The target is a polymerase nucleotidyl transferase domain-containing protein from Cytophagales.

Target sequence: MITAVQNKQQVFERVQSHQSALKQFGAARLGLFGSFVRDEQTVDSDVDIVVKFQEGQKKIRNLLDMADYLEALMGRKTDLLTWEGMAEFVRKYVSNEVEFISFTD

Starting binder sequence: MLKRFPGNHVIVKSHEGLEEALDFFDEENLKELYLDVFVDGEHLYVRLERKGDYIILYVGRDKNKLRKFPMTRKDLIENFEDVKYEEYIENQ

In silico complex, binder last:
Amino acid sequence: MITAVQNKQQVFERVQSHQSALKQFGAARLGLFGSFVRDEQTVDSDVDIVVKFQEGQKKIRNLLDMADYLEALMGRKTDLLTWEGMAEFVRKYVSNEVEFISFTD
Amino acid sequence: MLKRFPGNHVIVKSHEGLEEALDFFDEENLKELYLDVFVDGEHLYVRLERKGDYIILYVGRDKNKLRKFPMTRKDLIENFEDVKYEEYIENQ
Repeated sequence: MITAVQNKQQVFERVQSHQSALKQFGAARLGLFGSFVRDEQTVDSDVDIVVKFQEGQKKIRNLLDMADYLEALMGRKTDLLTWEGMAEFVRKYVSNEVEFISFTD
Repeated sequence: MLKRFPGNHVIVKSHEGLEEALDFFDEENLKELYLDVFVDGEHLYVRLERKGDYIILYVGRDKNKLRKFPMTRKDLIENFEDVKYEEYIENQ
């Protein structure tokens, strides 16, 4: 049974510990933004994540599979954006607060 | 919304068909458009919603559970470039 993430540290830990699966869905980097990155989350807050895909891996199947995987992994509703697909004003907003989560070897 | 949904789905069976649907969406300045997209042996349920300079792509394998992806028209098209239309992929 997966408990819902409650803070930024838990999001980072789960992403890092499951990075192999995320890489198989084509992720090069994941970043956290929104209320969780600002430590302003509530019990009703979504987890807001942005992905940068590996070259050649931005595909609808990968995007859908990654979104489903992340929501299950976080234990709460999770919004997934692609860095490459964001409108300029969204990218500026996200860029001001995003914290990218380290993938290891 | 429901009045516009049943019976008027745009069926997308090729990449060119997707581009034609997006052209229709833009040329008619529609606020939303529903698509049934058949790729990689799956039926994807799609709703496009116009938000100024970008589109919100609602897409999923279950019509009651659509994922929301705000993106540009260009990036939407790119997400569907490497898929196989009209064919179920077995043994996957």

None of these binders has been made or assayed; all structures and outcomes are computed.

The first variant carries the binder swap p.Met71Tyr. After this swap, predicted affinity for the target is lower. Binder Met71, on strand 5, lies against target Gly85, whereas the tyrosine meets target Leu63, and neighbouring binder Thr72 loses its backbone hydrogen bond to Gly85. The rigid ring may nudge this segment out of position. The starting design remains the reference, the best so far, on which each new variant is built.

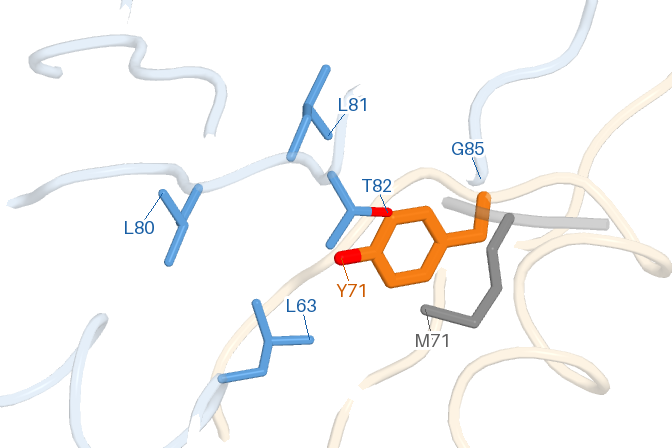
Close-up of p.Met71Tyr, with the old side chain in gray, the new one in orange, and target residues including Leu63 and Gly85 in blue. Dashes in these pictures mark polar contacts in a single prediction; a bond that most other predictions lack is treated as absent in the text.

With p.Arg67Gln in place, modelled binding is about the same as for the reference. Binder Arg67, also on strand 5, forms salt bridges with Asp68 and Glu71 on a target helix. Glutamine gives these up but hydrogen-bonds to Asp68 and still touches target Leu64 and Ala67, which apparently compensates. The swap is not kept.

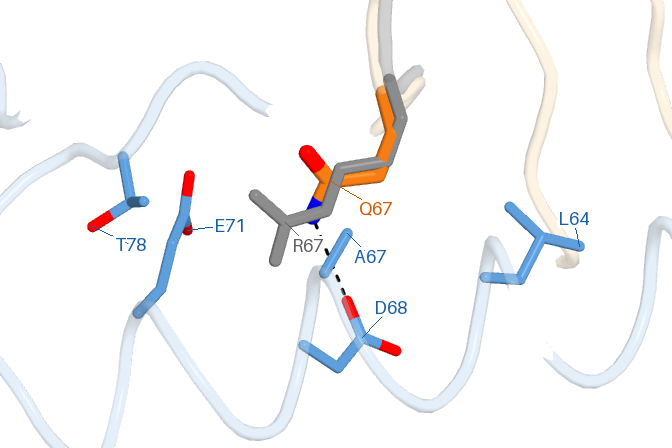
The p.Arg67Gln site with target Leu64, Ala67, Asp68 and Glu71.

When p.Pro70Ile is applied, binding is expected to persist essentially unchanged. Binder Pro70 on strand 5 rests against target Leu81, while isoleucine only grazes target Gly85 and Met86. Binder Leu44 and Met71 lose contacts too, so the contacts do not explain the tolerance. Proline stays.

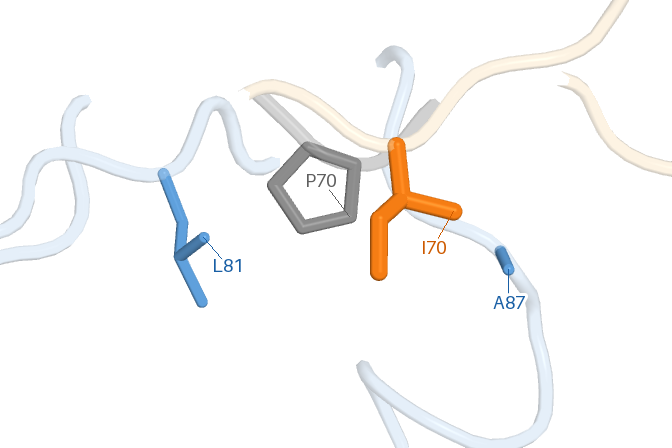
The p.Pro70Ile site with target Leu81 and Ala87.

Relative to the reference, p.Lys65Phe + p.Phe80Ile gives a poorer predicted binder. Binder loop position 65 has no lasting target contact either way. On helix 2, binder Phe80 touches target Ile60, and isoleucine reaches both Ile60 and Lys58. Elsewhere, binder Phe69 and Asp75 gain contacts while Asp40, Leu44 and Tyr54 lose some. The interface may settle less favorably, but neither swap is isolated, and both are dropped.

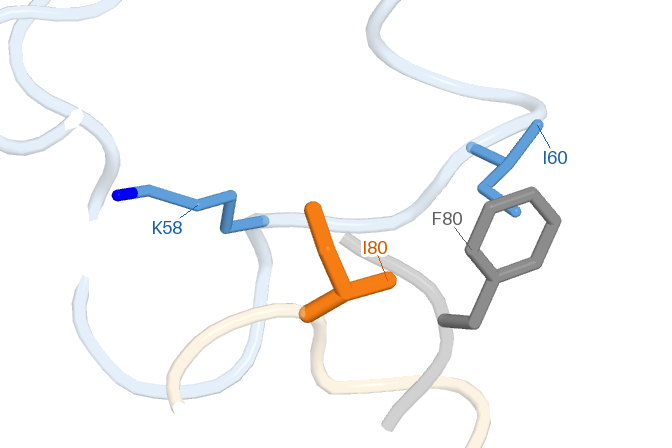
The p.Phe80Ile site with target Lys58 and Ile60, the old binder overlaid on the new pose.

After p.Asn79Phe, computed affinity is much higher. Binder Asn79 on helix 2 offers only a backbone hydrogen bond to target Ile60. Phenylalanine keeps that bond and nestles among target Phe53, Lys58, Lys59, Ile60, Leu63 and Thr82. Because lysine has a long hydrocarbon stem, this pocket can be more nonpolar than its charges suggest, and burying a ring there probably accounts for the gain. This variant becomes the reference.

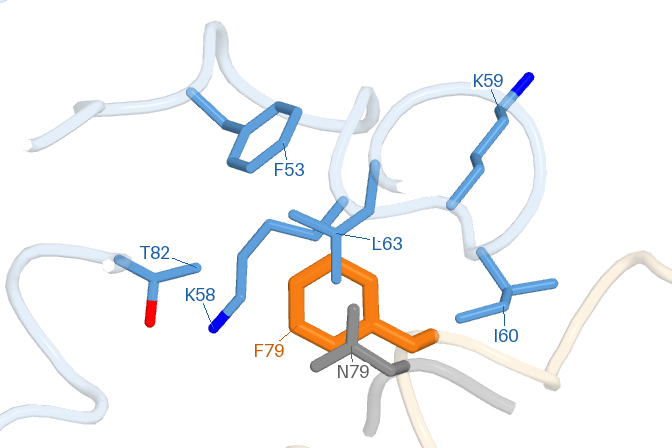
The p.Asn79Phe site with target Phe53, Lys58, Lys59, Ile60, Leu63 and Thr82.

With p.Glu42Ile + p.Phe80Tyr in place, predicted binding is far weaker than for the reference. Binder Glu42 on strand 3 brushes target Arg61, and isoleucine loses even that. Binder Tyr80 trades the contact with target Ile60 for a backbone hydrogen bond to target Lys58, while binder Phe79 loses its backbone bond to Ile60. This suggests a displaced helix 2, though either swap could contribute. Neither is retained.

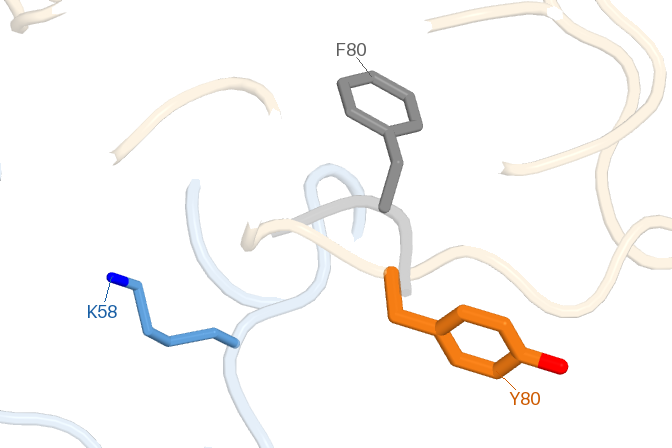
The p.Phe80Tyr site with target Lys58, the old binder overlaid on the new pose.

When p.Lys68Leu + p.Val83Tyr is applied, binding is expected to weaken. Binder position 68 on strand 5 loses a faint contact with target Leu80. In a binder loop, Val83 scarcely reaches target Ile60, whereas tyrosine lies along target Lys59, Ile60 and Arg61 and hydrogen-bonds to the backbone of the latter two. These richer contacts do not account for the decline. The reference stands.

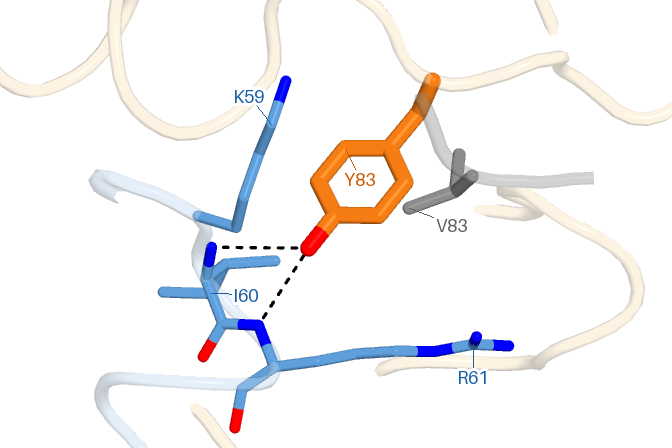
The p.Val83Tyr site with target Lys59, Ile60 and Arg61.

Relative to the reference, p.Phe79Leu makes a poorer binder in the prediction. Leucine preserves the backbone bond to target Ile60 and much of the pocket contact, but no longer reaches target Phe53 or Thr82. Hydrophobic character alone thus seems insufficient to match the larger, flat ring. Binder Phe79 stays.

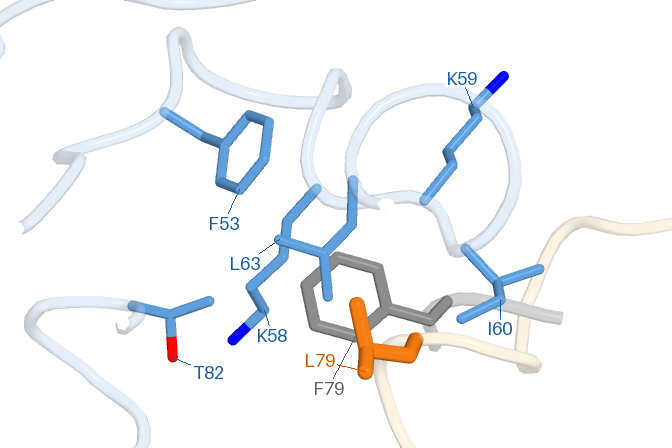
The p.Phe79Leu site with target Phe53, Ile60, Leu63 and Thr82.

After p.Phe24Trp + p.Phe79Met, modelled affinity is much lower. Methionine, like leucine, occupies the pocket without reaching target Phe53 or Thr82. Binder position 24 on helix 1 makes no persistent target contact with either side chain. A bulkier tryptophan could disturb the binder's own fold, but its share of the loss is unknown. Both swaps are discarded.

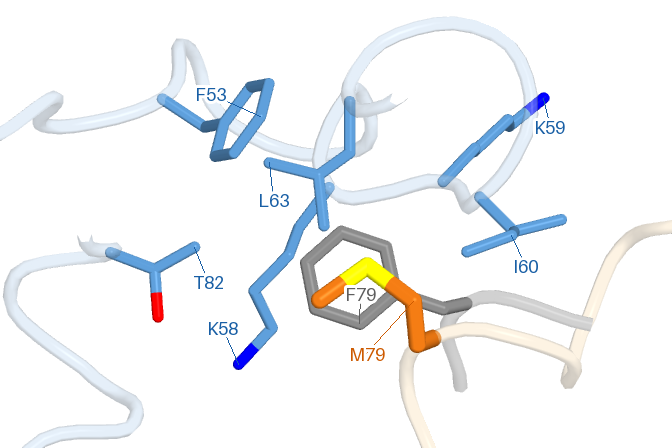
The p.Phe79Met site with target Phe53, Ile60, Leu63 and Thr82.

With p.Asp75Glu + p.Phe79Met in place, computed binding is weaker than for the reference. Binder Asp75 on helix 2 forms a salt bridge with target Lys58. The longer glutamate keeps it and adds hydrogen bonds to target Thr82 and the Gly85 backbone, but approaches the like charge of target Glu84. Methionine again misses target Phe53 and Thr82, and whatever glutamate offers apparently cannot replace the ring. The reference is unchanged.

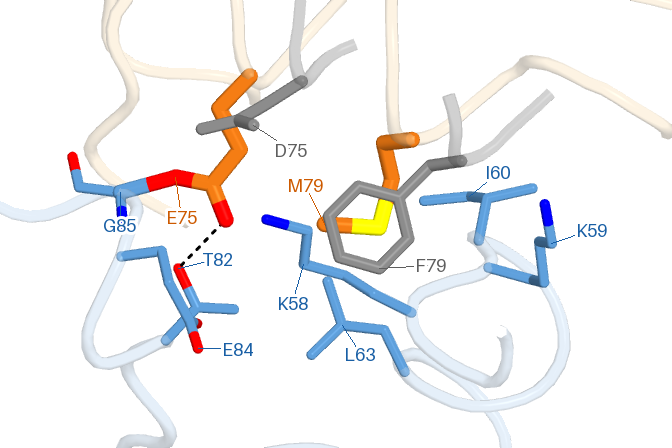
The p.Asp75Glu + p.Phe79Met sites with target Lys58, Ile60, Thr82, Glu84 and Gly85.

When p.Glu42Pro + p.Arg67Met is applied, the hold on the target is predicted to loosen. Binder Met67 lies against target Leu64, Ala67 and Asp68 but cannot form arginine's salt bridges. Binder Pro42 loses the light touch on target Arg61 and, lacking a backbone NH, may strain strand 3. Since glutamine was tolerated at binder position 67, lost charge need not be the cause. Neither swap is kept.

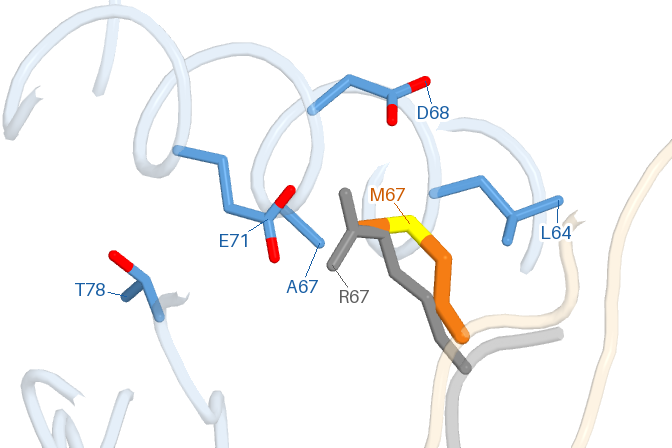
The p.Arg67Met site with target Leu64, Ala67, Asp68 and Glu71.

Relative to the reference, p.Arg61Met + p.Phe69Ile yields a far poorer predicted binder. The binder's own Arg61, in a loop, pairs with target Asp65 while sitting near target Arg61; methionine removes both the attraction and the repulsion. On strand 5, binder Phe69 spans target Leu63, Ala67 and Leu80, of which isoleucine retains only Leu63. The lost salt bridge and the reduced nonpolar cover may both matter. The pair is dropped.

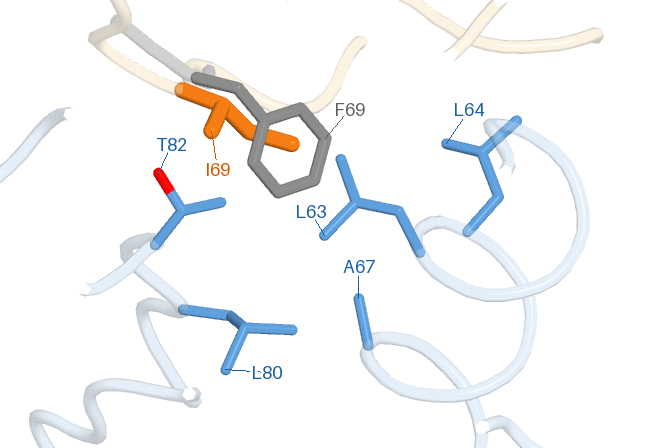
The p.Phe69Ile site with target Leu63, Ala67 and Leu80.

After p.Glu78Asp + p.Glu90Lys, predicted affinity is lower. Binder position 78 on helix 2 keeps its salt bridge to target Lys58 despite the shorter side chain, and binder loop position 90 has no stable target contact before or after. Binder Val59 and Asp75 even gain contacts, so the interface offers no clear explanation. The reference holds.

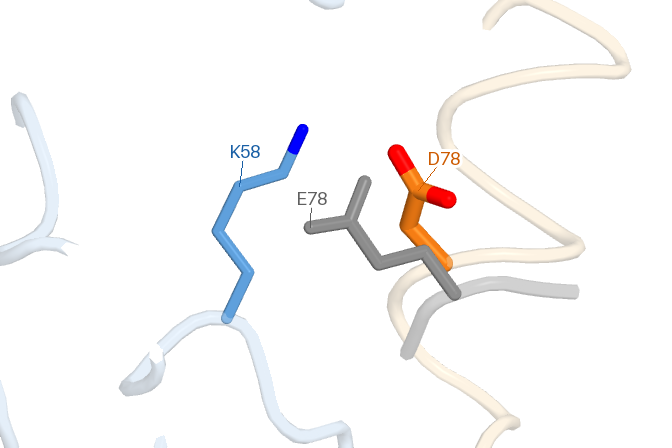
The p.Glu78Asp site with target Lys58.

With p.Pro70Ile + p.Met71Ile in place, modelled binding is much weaker than for the reference. Binder position 70 loses target Leu81, position 71 loses its slight touch on target Leu63, and both isoleucines merely skim target Gly85. The proline swap alone was neutral in the starting design, which points toward position 71 or the combination, although the background now differs. Neither is carried forward.

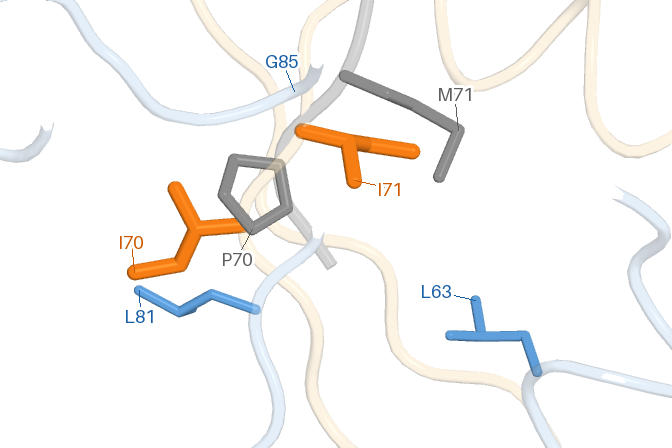
The p.Pro70Ile + p.Met71Ile sites with target Leu63, Leu81 and Gly85.

When p.Arg67Lys is applied, binding is expected to stay about the same. Lysine preserves the positive charge and the salt bridges to target Asp68 and Glu71, so this acidic patch appears not to need arginine in particular. The reference keeps its Arg67.

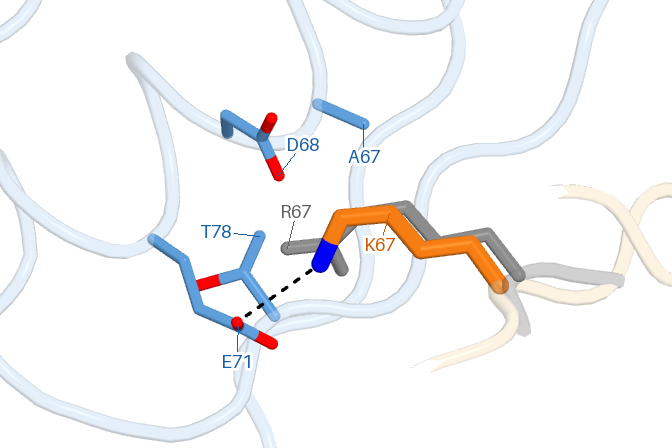
The p.Arg67Lys site with target Ala67, Asp68 and Glu71.

Relative to the reference, p.Arg4Lys + p.Thr72Ile makes a better predicted binder. Both positions lie in binder loops, and neither holds a steady target contact in the reference. That remains true of Lys4, but Ile72 settles against target Gly85 and restores the backbone hydrogen bond seen in the starting design. Binder Met71 also regains Gly85. Isoleucine plausibly helps seat the loop, although an indirect effect of Lys4 cannot be excluded. Both swaps enter the new reference.

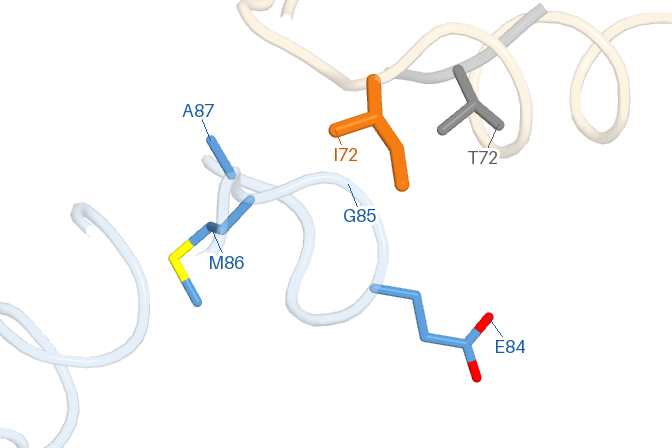
The p.Thr72Ile site with target Glu84, Gly85, Met86 and Ala87.

After p.Glu42Tyr + p.Phe69Asn, computed affinity is far lower. Binder Glu42 forms a salt bridge with target Arg61 in this reference, and tyrosine leaves only a glancing contact. Binder Asn69 hydrogen-bonds to target Thr82 but abandons the ring's contacts with target Leu63, Leu64, Ala67 and Leu80. Binder Ile72 also loses its backbone bond. A small polar group probably suits this nonpolar patch badly, though the swaps cannot be separated. Both are dropped.

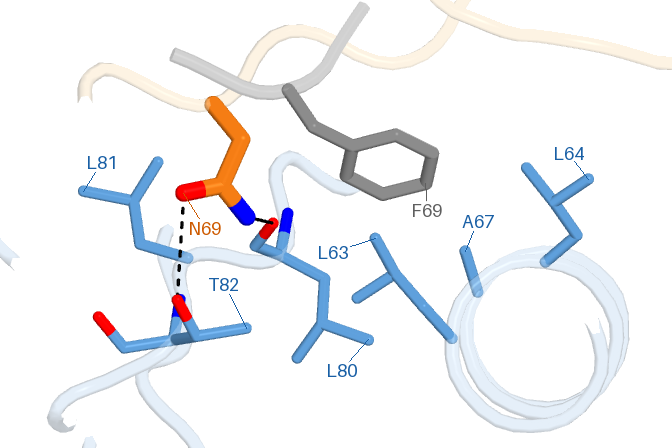
The p.Phe69Asn site with target Leu63, Leu64, Ala67, Leu80 and Thr82.

With p.Gly60Ala + p.Phe80Ser in place, predicted binding is much weaker than for the reference. Binder position 60 on strand 4 loses a marginal contact with target Leu64. Binder Ser80 no longer reaches target Ile60, and binder Phe79 loses its backbone bond to that residue, as in the Tyr80 variant. Phe80 may therefore help position its neighbour, though the added alanine methyl could also interfere. Neither swap is kept.

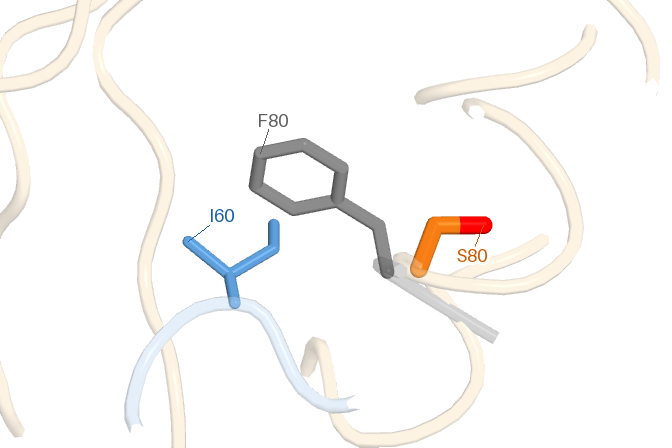
The p.Phe80Ser site with target Ile60.

The best design overall carries p.Arg4Lys + p.Thr72Ile + p.Asn79Phe. It is predicted to bind far better than the starting design, and its interface is modelled with confidence.

Final binder sequence: MLKKFPGNHVIVKSHEGLEEALDFFDEENLKELYLDVFVDGEHLYVRLERKGDYIILYVGRDKNKLRKFPMIRKDLIEFFEDVKYEEYIENQ

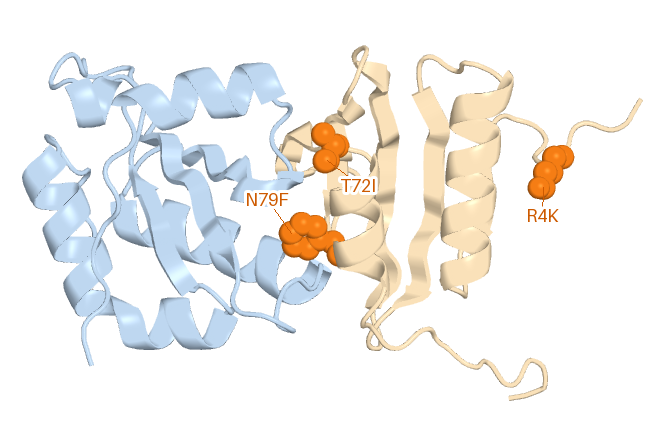
The whole final complex, with the target in pale blue, the binder in pale orange and the side chains changed from the start as orange spheres.

The predictions favor, above all, phenylalanine at binder position 79, filling the target pocket out to Phe53 and Thr82 while its backbone bonds to target Ile60. Asparagine and leucine do less well, as do both variants with methionine. They also favor binder Phe69 over the nonpolar patch around target Leu63 and Leu80, binder Phe80 against target Ile60, and binder Ile72 against target Gly85, although the evidence for these comes from paired swaps. Beside that same target glycine, binder position 71 does better with flexible methionine than with tyrosine.

Around this nonpolar centre, the favored design matches charges: binder Asp75 and Glu78 with target Lys58, binder Glu42 with target Arg61, binder Arg61 with target Asp65, and binder Arg67 with target Asp68 and Glu71. Binder position 67 also accepts lysine or glutamine. The computed results argue against replacing the interface phenylalanines with smaller or more polar side chains, against disturbing the backbone bonds to target Ile60 and Gly85, and against assuming that extra contacts alone make a better design.